# Editing a nanobody against a bacterial cupin

The target is a bacterial Cupin 2 conserved barrel domain-containing protein, or possibly one domain of it.

Target sequence: MTKQALTEPDTIAPLADQASPDMYAELVNTGVSRLARMVMPPGATDAPHRLPEEIVYFIRGGTLSIRLEDGTSVEKEVADGEVMHNGPWTHQVTNAGENEIEAIIFERLDNDIEGADNG

The binder is a 126-residue nanobody with this starting sequence: DVQLVESGGGLVQAGGSLRLSCAASGFTFRDSNTYWGRQAPGKGREWVSGIFALTNSPAYASSVKGRFTISRDNAKNTLYLQMNNLKPEDTALYYCVKGKGDYESPGLGDGYYDYWGQGTQVTVSS

The predicted pose of the binder on its target:
């Protein structure tokens, strides 16, 4: 599998709902935390985006293929009701399964966004 | 003192199988995210597979999905990697990793690695 960088070297990836407004919607933003909803049809690929520290609750799970900043991809199957706790990262998500995936994404905005943990 | 000691590497023909083990000590194994990484000669480190403590769920690099299976035995503090249908491009030094914190962001670079072992060599001949 050939690696390709997700974003231009001298840019910061946008937030998910900015990059893919047809799959992500901000539900609430308190200034210190944000709640977003993700809905991905089967086979859909979002645009590359950055996330702060997040907790993701999968209302409807499925098969995720996640393309990372270094161009490699990771496969992960998530169950309905599964929770993921992730540090800040930039990625691109594909719904590699046959069913729609839906998740609620809780983002911690009061964490240090300067120097988001990209290594 | 954290220690991660890999074993089970060796020389194997293409299409063959190997099972790697990583004996862990010096930390609470069941509460830690643990990964397998590899490094081929002249190449950078590659994340291969991980198992996440919070959900006890595995993730795999796309290049190994369907061929490799990660597992762990919390009673023995041991992480395993079953490698089937091995290919010459799987040739690498395989090392096990204790990840920082409880983050499940699979495939993160080595900035998220807390400790890693010396590795075990896997060589797949044509």
């Amino acid at each position: 599998m050939t690696k390709q960088a997700l974003t231009e070297p001298d840019t910061i990836a946008p937030l998910a709902d900015q990059a893919s407004p047809d799959m992500y919607a901000e539900l609430v933003n308190t200034g210190v935390s944000r709640l977003a909803r993700m809905v991905m049809p089967p086979g859909a690929t979002d645009a590359p985006h950055r996330l702060p520290e997040e907790i993701v609750y999968f209302i409807r799970g499925g098969t995720l293929s996640i393309r990372l900043e270094d161009g490699t991809s990771v496969e992960k199957e998530v169950a309905d009701g599964e929770v993921m706790h992730n540090g800040p990262w930039t990625h691109q998500v594909t719904n590699a399964g046959e069913n729609e995936i839906e998740a609620i994404i809780f983002e911690r905005l009061d964490n240090d966004i300067e120097g988001a943990d990209n290594g | 003192d954290v220690q991660l000691v890999e074993s089970g590497g060796g020389l194997v023909q293409a299409g063959g199988s190997l099972r790697l083990s990583c004996a862990a000590s010096g930390f609470t194994f069941r509460d830690s995210n643990t990964y397998w990484g590899r490094q081929a000669p002249g190449k950078g480190r590659e994340w291969v597979s991980g198992i996440f403590a919070l959900t006890n769920s595995p993730a795999y690099a796309s290049s190994v999905k369907g061929r490799f299976t990660i597992s762990r035995d919390n009673a023995k503090n041991t992480l395993y990697l079953q490698m089937n249908n091995l290919k010459p491009e799987d040739t690498a030094l395989y090392y096990c990793v204790k990840g920082k914190g409880d983050y499940e962001s699979p495939g993160l670079g080595d900035g998220y690695y807390d400790y890693w072992g010396q590795g075990t060599q896997v060589t797949v001949s044509s």

The site lies mostly on the target's strands, along S73 to E77 and G81 to N86, together with L68, W89 and the loop residues E53 and G87. The nanobody meets it with its framework and two variable loops, CDR2 and CDR3. Numbering is sequential along each chain and follows no antibody scheme.

All structures and changes in binding described here are computed rather than measured. Each mutant is made from the running best, initially the starting design, and compared with it.

## F52W and Y112H

Our model estimates that F52W with Y112H diminishes binding. In CDR3, Y112 hydrogen-bonds to the backbone of target P88, whereas the shorter histidine finds no lasting partner. In CDR2, tryptophan merely trades a glancing contact with target K76 for one with N86. The lost hydrogen bond may be the cost, though either edit could be responsible. The starting design stays.

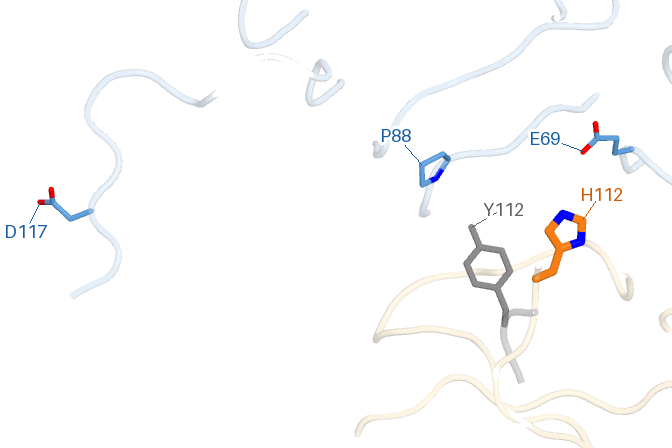
Y112H beside target E69, P88 and D117, with the old side chain gray, the new one orange and target residues blue. Each close-up shows one of several predicted models, with close polar atoms joined by dashes; the description keeps to bonds found in a majority of the models.

## P106F and L108I

Next come P106F and L108I, both in CDR3. Predicted affinity for the target is greatly improved. Proline touches target V74 and W89; phenylalanine keeps both and also reaches L68, K76 and M84. Binder E104 gains a salt bridge to target K76, while binder S57 and S105 lose hydrogen bonds. Because I108 makes no persistent contact, the likeliest explanation is that the aromatic ring covers a largely hydrophobic patch more fully. Both edits carry forward.

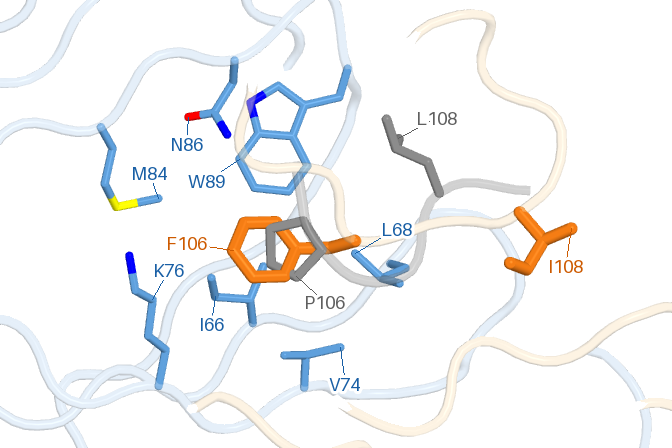
P106F and L108I with target L68, V74, K76, M84 and W89.

## D102N and E104L

For the binder carrying D102N and E104L, the modelled association is disfavored relative to the running best. N102 preserves this CDR3 position's contacts with target H85. L104 keeps the backbone pairing with H85, but loses the salt bridge to target K76 and a backbone hydrogen bond to N86. Leucine can lie against lysine but cannot balance its charge, which plausibly explains the decline. Neither edit is kept.

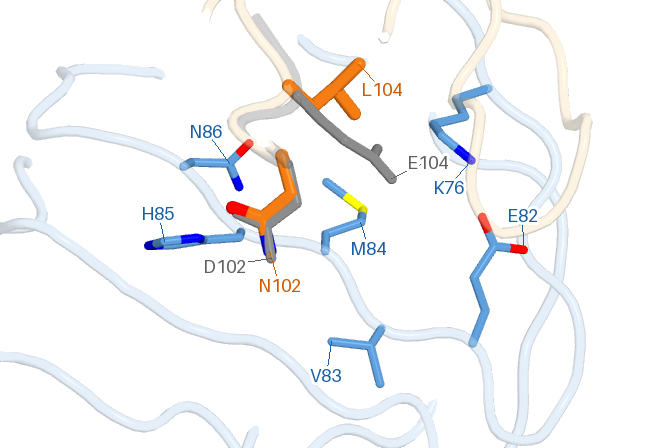
E104L and D102N with target K76, E82, M84, H85 and N86.

## D102P and S105G

Consider D102P with S105G. Relative to the running best, predicted affinity is sharply lowered. Proline gives up the hydrogen bond to target H85 and only grazes it, and binder E104 loses its backbone bond to target N86. Position 105 has no stable contact either way. Proline restricts a backbone and glycine loosens it, so the pair may also disturb the shape of CDR3. Both are dropped.

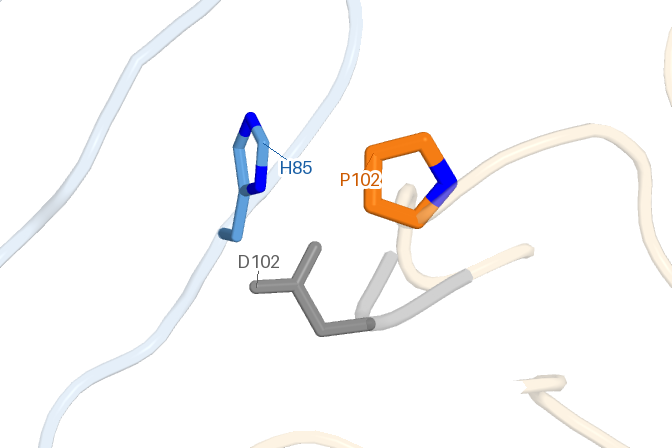
D102P next to target H85.

## R30S and T55S

Relative to the running best, R30S with T55S strengthens the predicted association. In CDR2, T55 rests against target E82; serine stays there and adds a hydrogen bond. Without the methyl group, the hydroxyl may turn more freely toward the carboxylate. Position 30, in CDR1, has no regular contact before or after, although an indirect effect remains possible. This mutant becomes the running best.

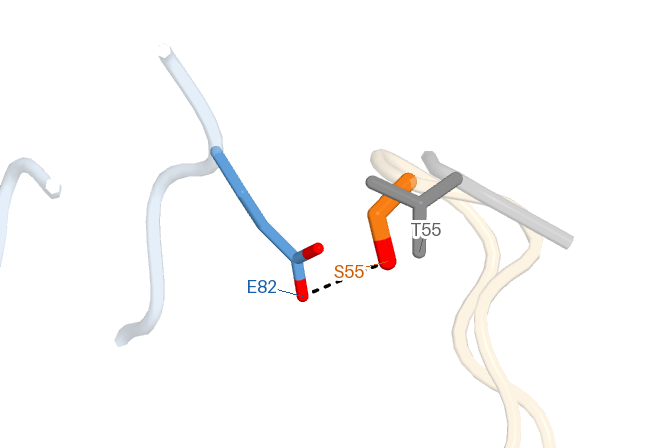
T55S next to target E82.

## S57N and A59I

The S57N, A59I mutant is expected to bind far less avidly than the running best. In CDR2, N57 keeps the hydrogen bond to target E82 and adds one to the E77 backbone, while I59 still meets target K76. However, binder F52 and L54 lose their respective contacts with target K76 and V83. The larger side chains may prop the loop away from the surface, outweighing an extra hydrogen bond. Neither is retained.

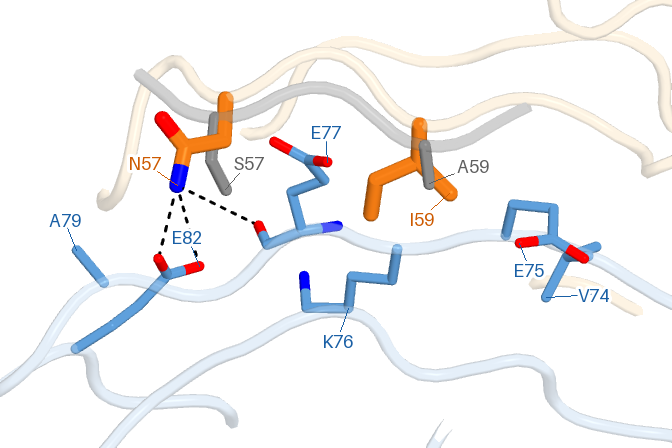
S57N and A59I with target E75, K76, E77 and E82.

## S57A and E104D

Our model estimates that S57A with E104D reduces binding. Alanine has no hydroxyl to offer target E82. Aspartate remains near that same negative residue but loses the salt bridge to target K76, perhaps because it is one carbon shorter than glutamate. The binder also shifts, and its S55 parts from target E82, so the cause is hard to localize. The running best stands.

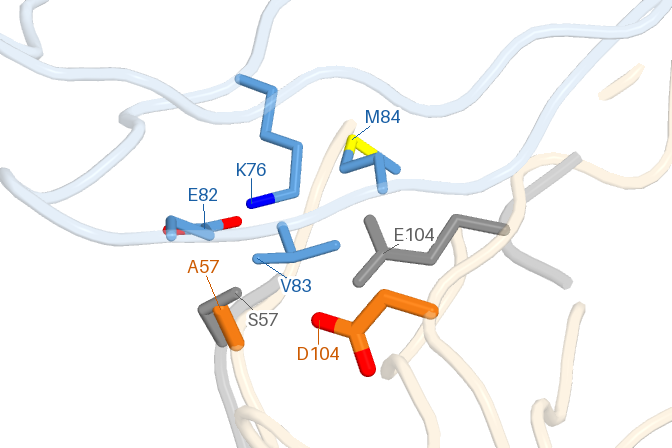
E104D and S57A with target K76, E82, V83 and M84, the old binder superimposed on the new pose.

## L54T and D102P

The next mutant carries L54T and D102P. Its computed affinity is worse. L54 in CDR2 lies against target V83, which the smaller, more polar threonine hardly reaches. P102 touches target H85 but cannot supply aspartate's hydrogen bond. Either loss could account for the result, and both edits are discarded.

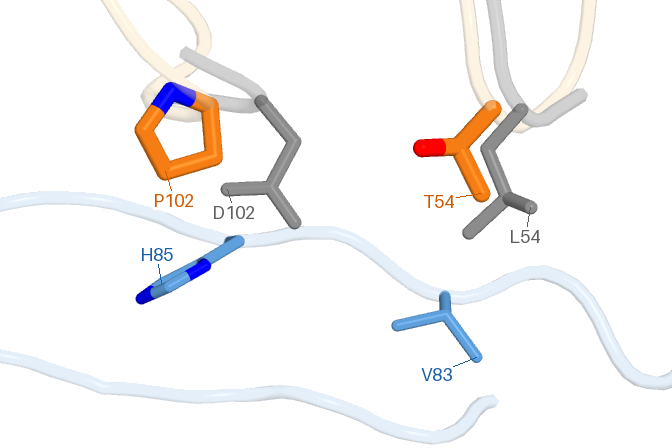
D102P and L54T with target V83 and H85.

## S57Y and E104L

With S57Y and E104L, the predicted association is strongly disfavored relative to the running best. Beforehand, S57 hydrogen-bonds to target E82 and E104 pairs with target K76. The mutant cannot be placed reliably on the target, so its new contacts are unknown. Crowding at 57 and the missing charge at 104 are only possibilities. Neither edit goes forward.

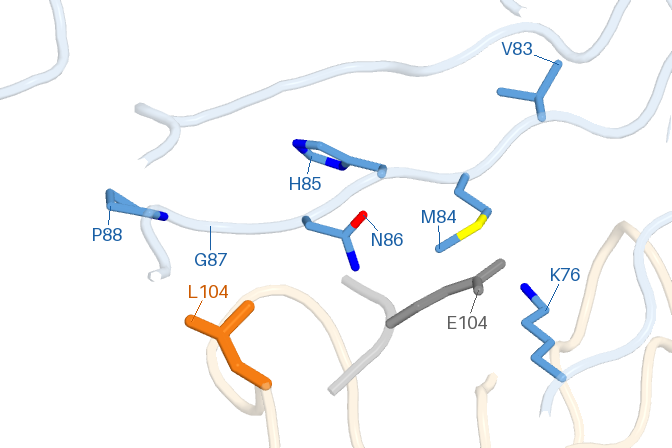
E104L with target K76, M84, H85 and N86, the mutant superimposed on the earlier design's pose.

## S55H and Y112K

Consider S55H with Y112K. Modelled affinity is raised above that of the running best. Histidine gives up serine's hydrogen bond to target E82, but lies across both E82 and V83 and bonds to the V83 backbone. K112 loses tyrosine's contact with target G87, and binder F106 no longer touches target K76. The gain therefore probably comes from histidine, whose ring offers both surface and a polar group. Both edits join the running best.

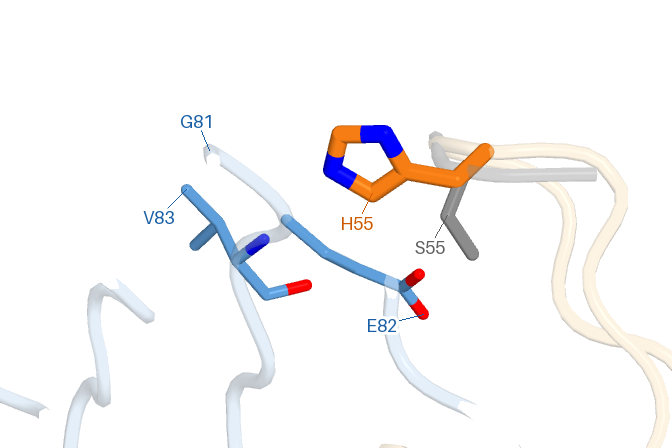
S55H with target G81, E82 and V83.

## H55S and G101D

Relative to the running best, H55S with G101D weakens the computed association. Serine hydrogen-bonds to target K76 and pairs backbones with V83, but lacks the ring's close fit against V83. D101 in CDR3 finds no steady partner, while its neighbor D102 lets go of target H85 and binder F52 leaves target K76. These losses apparently outweigh the new hydrogen bonds from binder S57. Both edits are dropped.

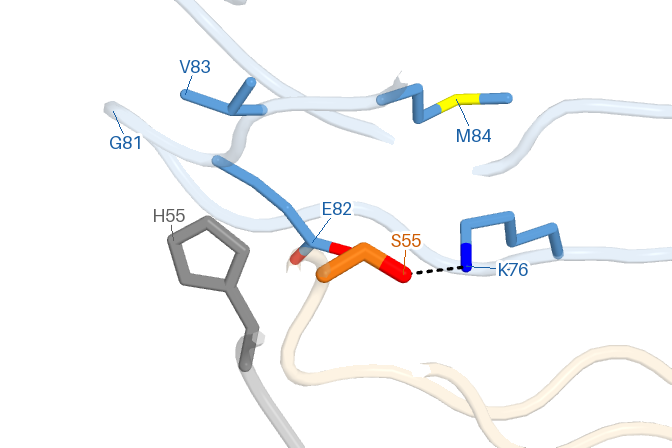
H55S with target K76, E82 and V83.

## S57T and Y103I

The S57T, Y103I mutant is predicted to bind much less avidly than the running best. Y103 in CDR3 spans target E53, H85, N86 and G87 and hydrogen-bonds to E53, while S57 bonds to target E82. No trustworthy arrangement emerges for the mutant, so its contacts cannot explain the result, though removing so broad a side chain is a reasonable suspect. The running best is unchanged.

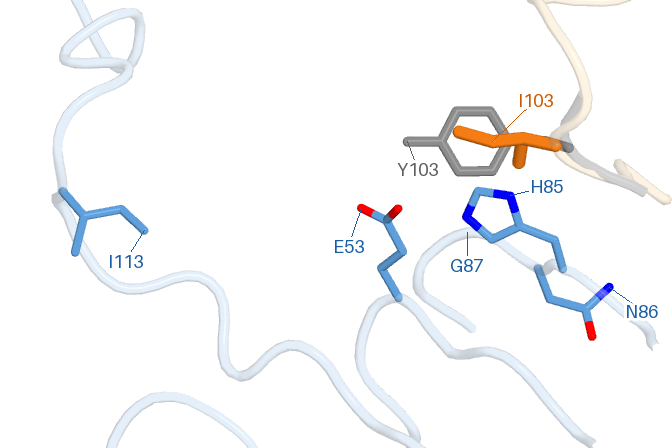
Y103I with target E53, H85, N86 and G87.

## Y103I and E104S

Our model estimates that Y103I with E104S greatly diminishes binding. Isoleucine still touches target H85 and N86 but loses E53 and G87. Serine keeps the backbone pairing with target H85 and adds a hydrogen bond there, yet gives up the K76 salt bridge and the M84 contact. The binder shifts, perhaps because adjacent anchors are shortened together. Neither edit is kept.

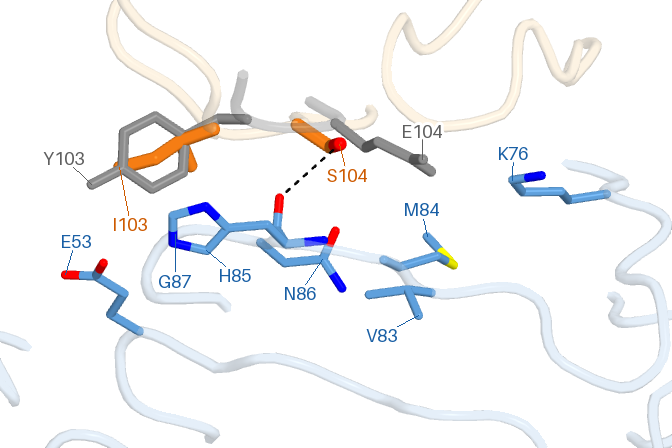
Y103I and E104S with target E53, K76, M84, H85, N86 and G87.

## A59G and G111Y

Next are A59G and G111Y. Predicted affinity is much worse. A59 sits against target K76, whereas glycine only skims E75 and K76. At target E75, binder S62 loses a hydrogen bond while binder K65 gains a salt bridge. In CDR3, G111 brushes target N118, and tyrosine makes no lasting contact. These modest changes do not readily explain so large a drop; altered loop flexibility may contribute. Both edits are discarded.

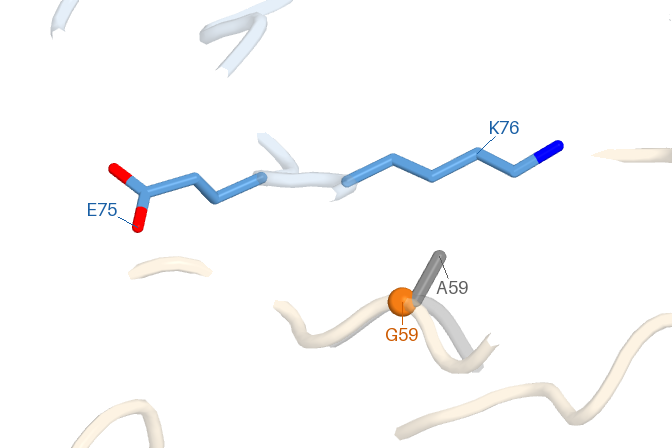
A59G with target E75 and K76.

## F52W and H55F

For the binder carrying F52W and H55F, the modelled association is heavily disfavored. Tryptophan loses the contact that F52 makes with target K76. F55 still covers target E82 and V83, but its ring has no nitrogen to hydrogen-bond with the V83 backbone. Binder D102 and E104 also lose contacts. Aromatic bulk alone seems insufficient in this part of CDR2, and the running best stays.

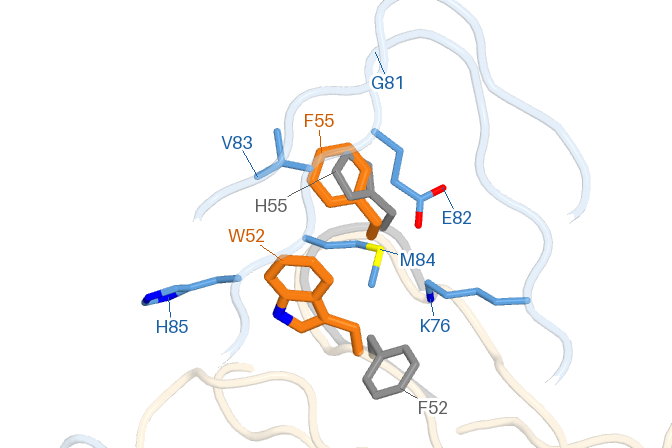
H55F and F52W with target K76, E82 and V83.

## Y103L and F106T

Consider Y103L with F106T. Expected affinity falls far below that of the running best. Of the two rings' former partners, leucine keeps only target H85 and threonine only target W89. The binder moves, losing the bond from its D102 to target H85 and the salt bridge from its E104 to target K76. The rings may thus help position the polar residues around them. Neither edit is retained.

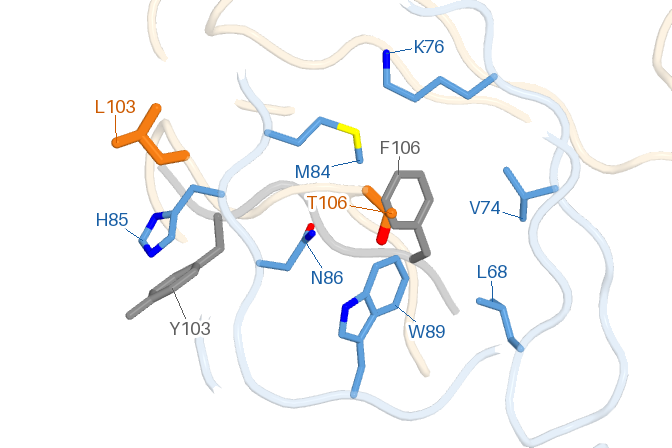
Y103L and F106T with target L68, V74, M84, H85, N86 and W89.

## K100I and F106P

Relative to the running best, K100I with F106P weakens the predicted association. The restored proline touches target V74 and W89 but not L68 or M84. Binder S105 gains hydrogen bonds, while binder F52 and D102 lose their contacts. Position 100 in CDR3 has no consistent target contact in either form, so the result again points to the value of F106, without isolating it. Both edits are dropped.

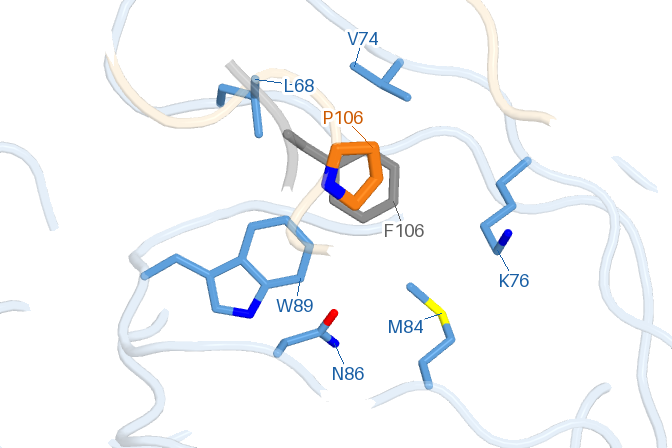
F106P with target L68, V74, M84 and W89.

## The overall best: R30S, T55H, P106F, L108I and Y112K

The best design is the one reached with S55H and Y112K. It is predicted to bind far better than the starting design, and its interface is modelled with confidence.

Final sequence: DVQLVESGGGLVQAGGSLRLSCAASGFTFSDSNTYWGRQAPGKGREWVSGIFALHNSPAYASSVKGRFTISRDNAKNTLYLQMNNLKPEDTALYYCVKGKGDYESFGIGDGKYDYWGQGTQVTVSS

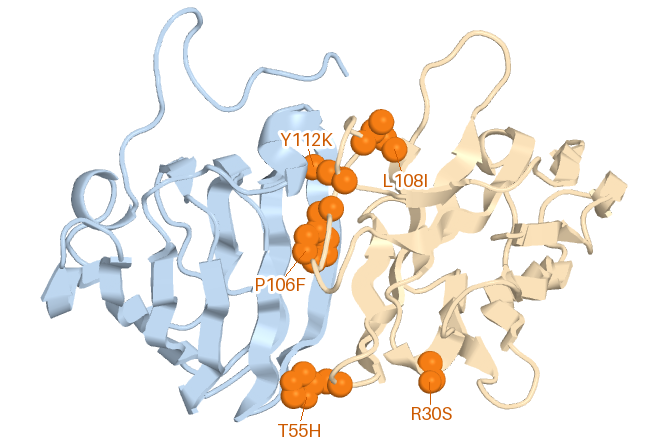
The whole final complex, with the target pale blue, the binder pale orange and side chains that differ from the start as orange spheres.

## What this target wants from a binder

Every mutant pairs two edits, so preferences at single positions are inferences. In CDR3, the predictions favor phenylalanine at 106, against target L68, V74, M84 and W89, and tyrosine at 103, reaching from target H85 to E53. They also favor glutamate at 104, with the charge and length to pair with target K76, and a hydrogen-bonding residue such as aspartate at 102, facing target H85.

In CDR2, they favor histidine at 55 to cover target E82 and V83 and bond to the backbone, leucine at 54 against V83, and phenylalanine at 52 against target K76. Small residues suit the other positions, serine at 57 and alanine at 59. Framework residues W47, Y60, S62 and K65 hold target S73 to E75, but alternatives there are untested. Binder S30, I108 and K112 make no steady contact and may simply be passengers.

The predictions argue against mutants that replace the CDR3 rings with smaller side chains, shorten or neutralize E104, put proline at 102 or tryptophan at 52, or depart from S57 and A59. Overall, they favor broad coverage of the target's strands with the key polar partners left in place.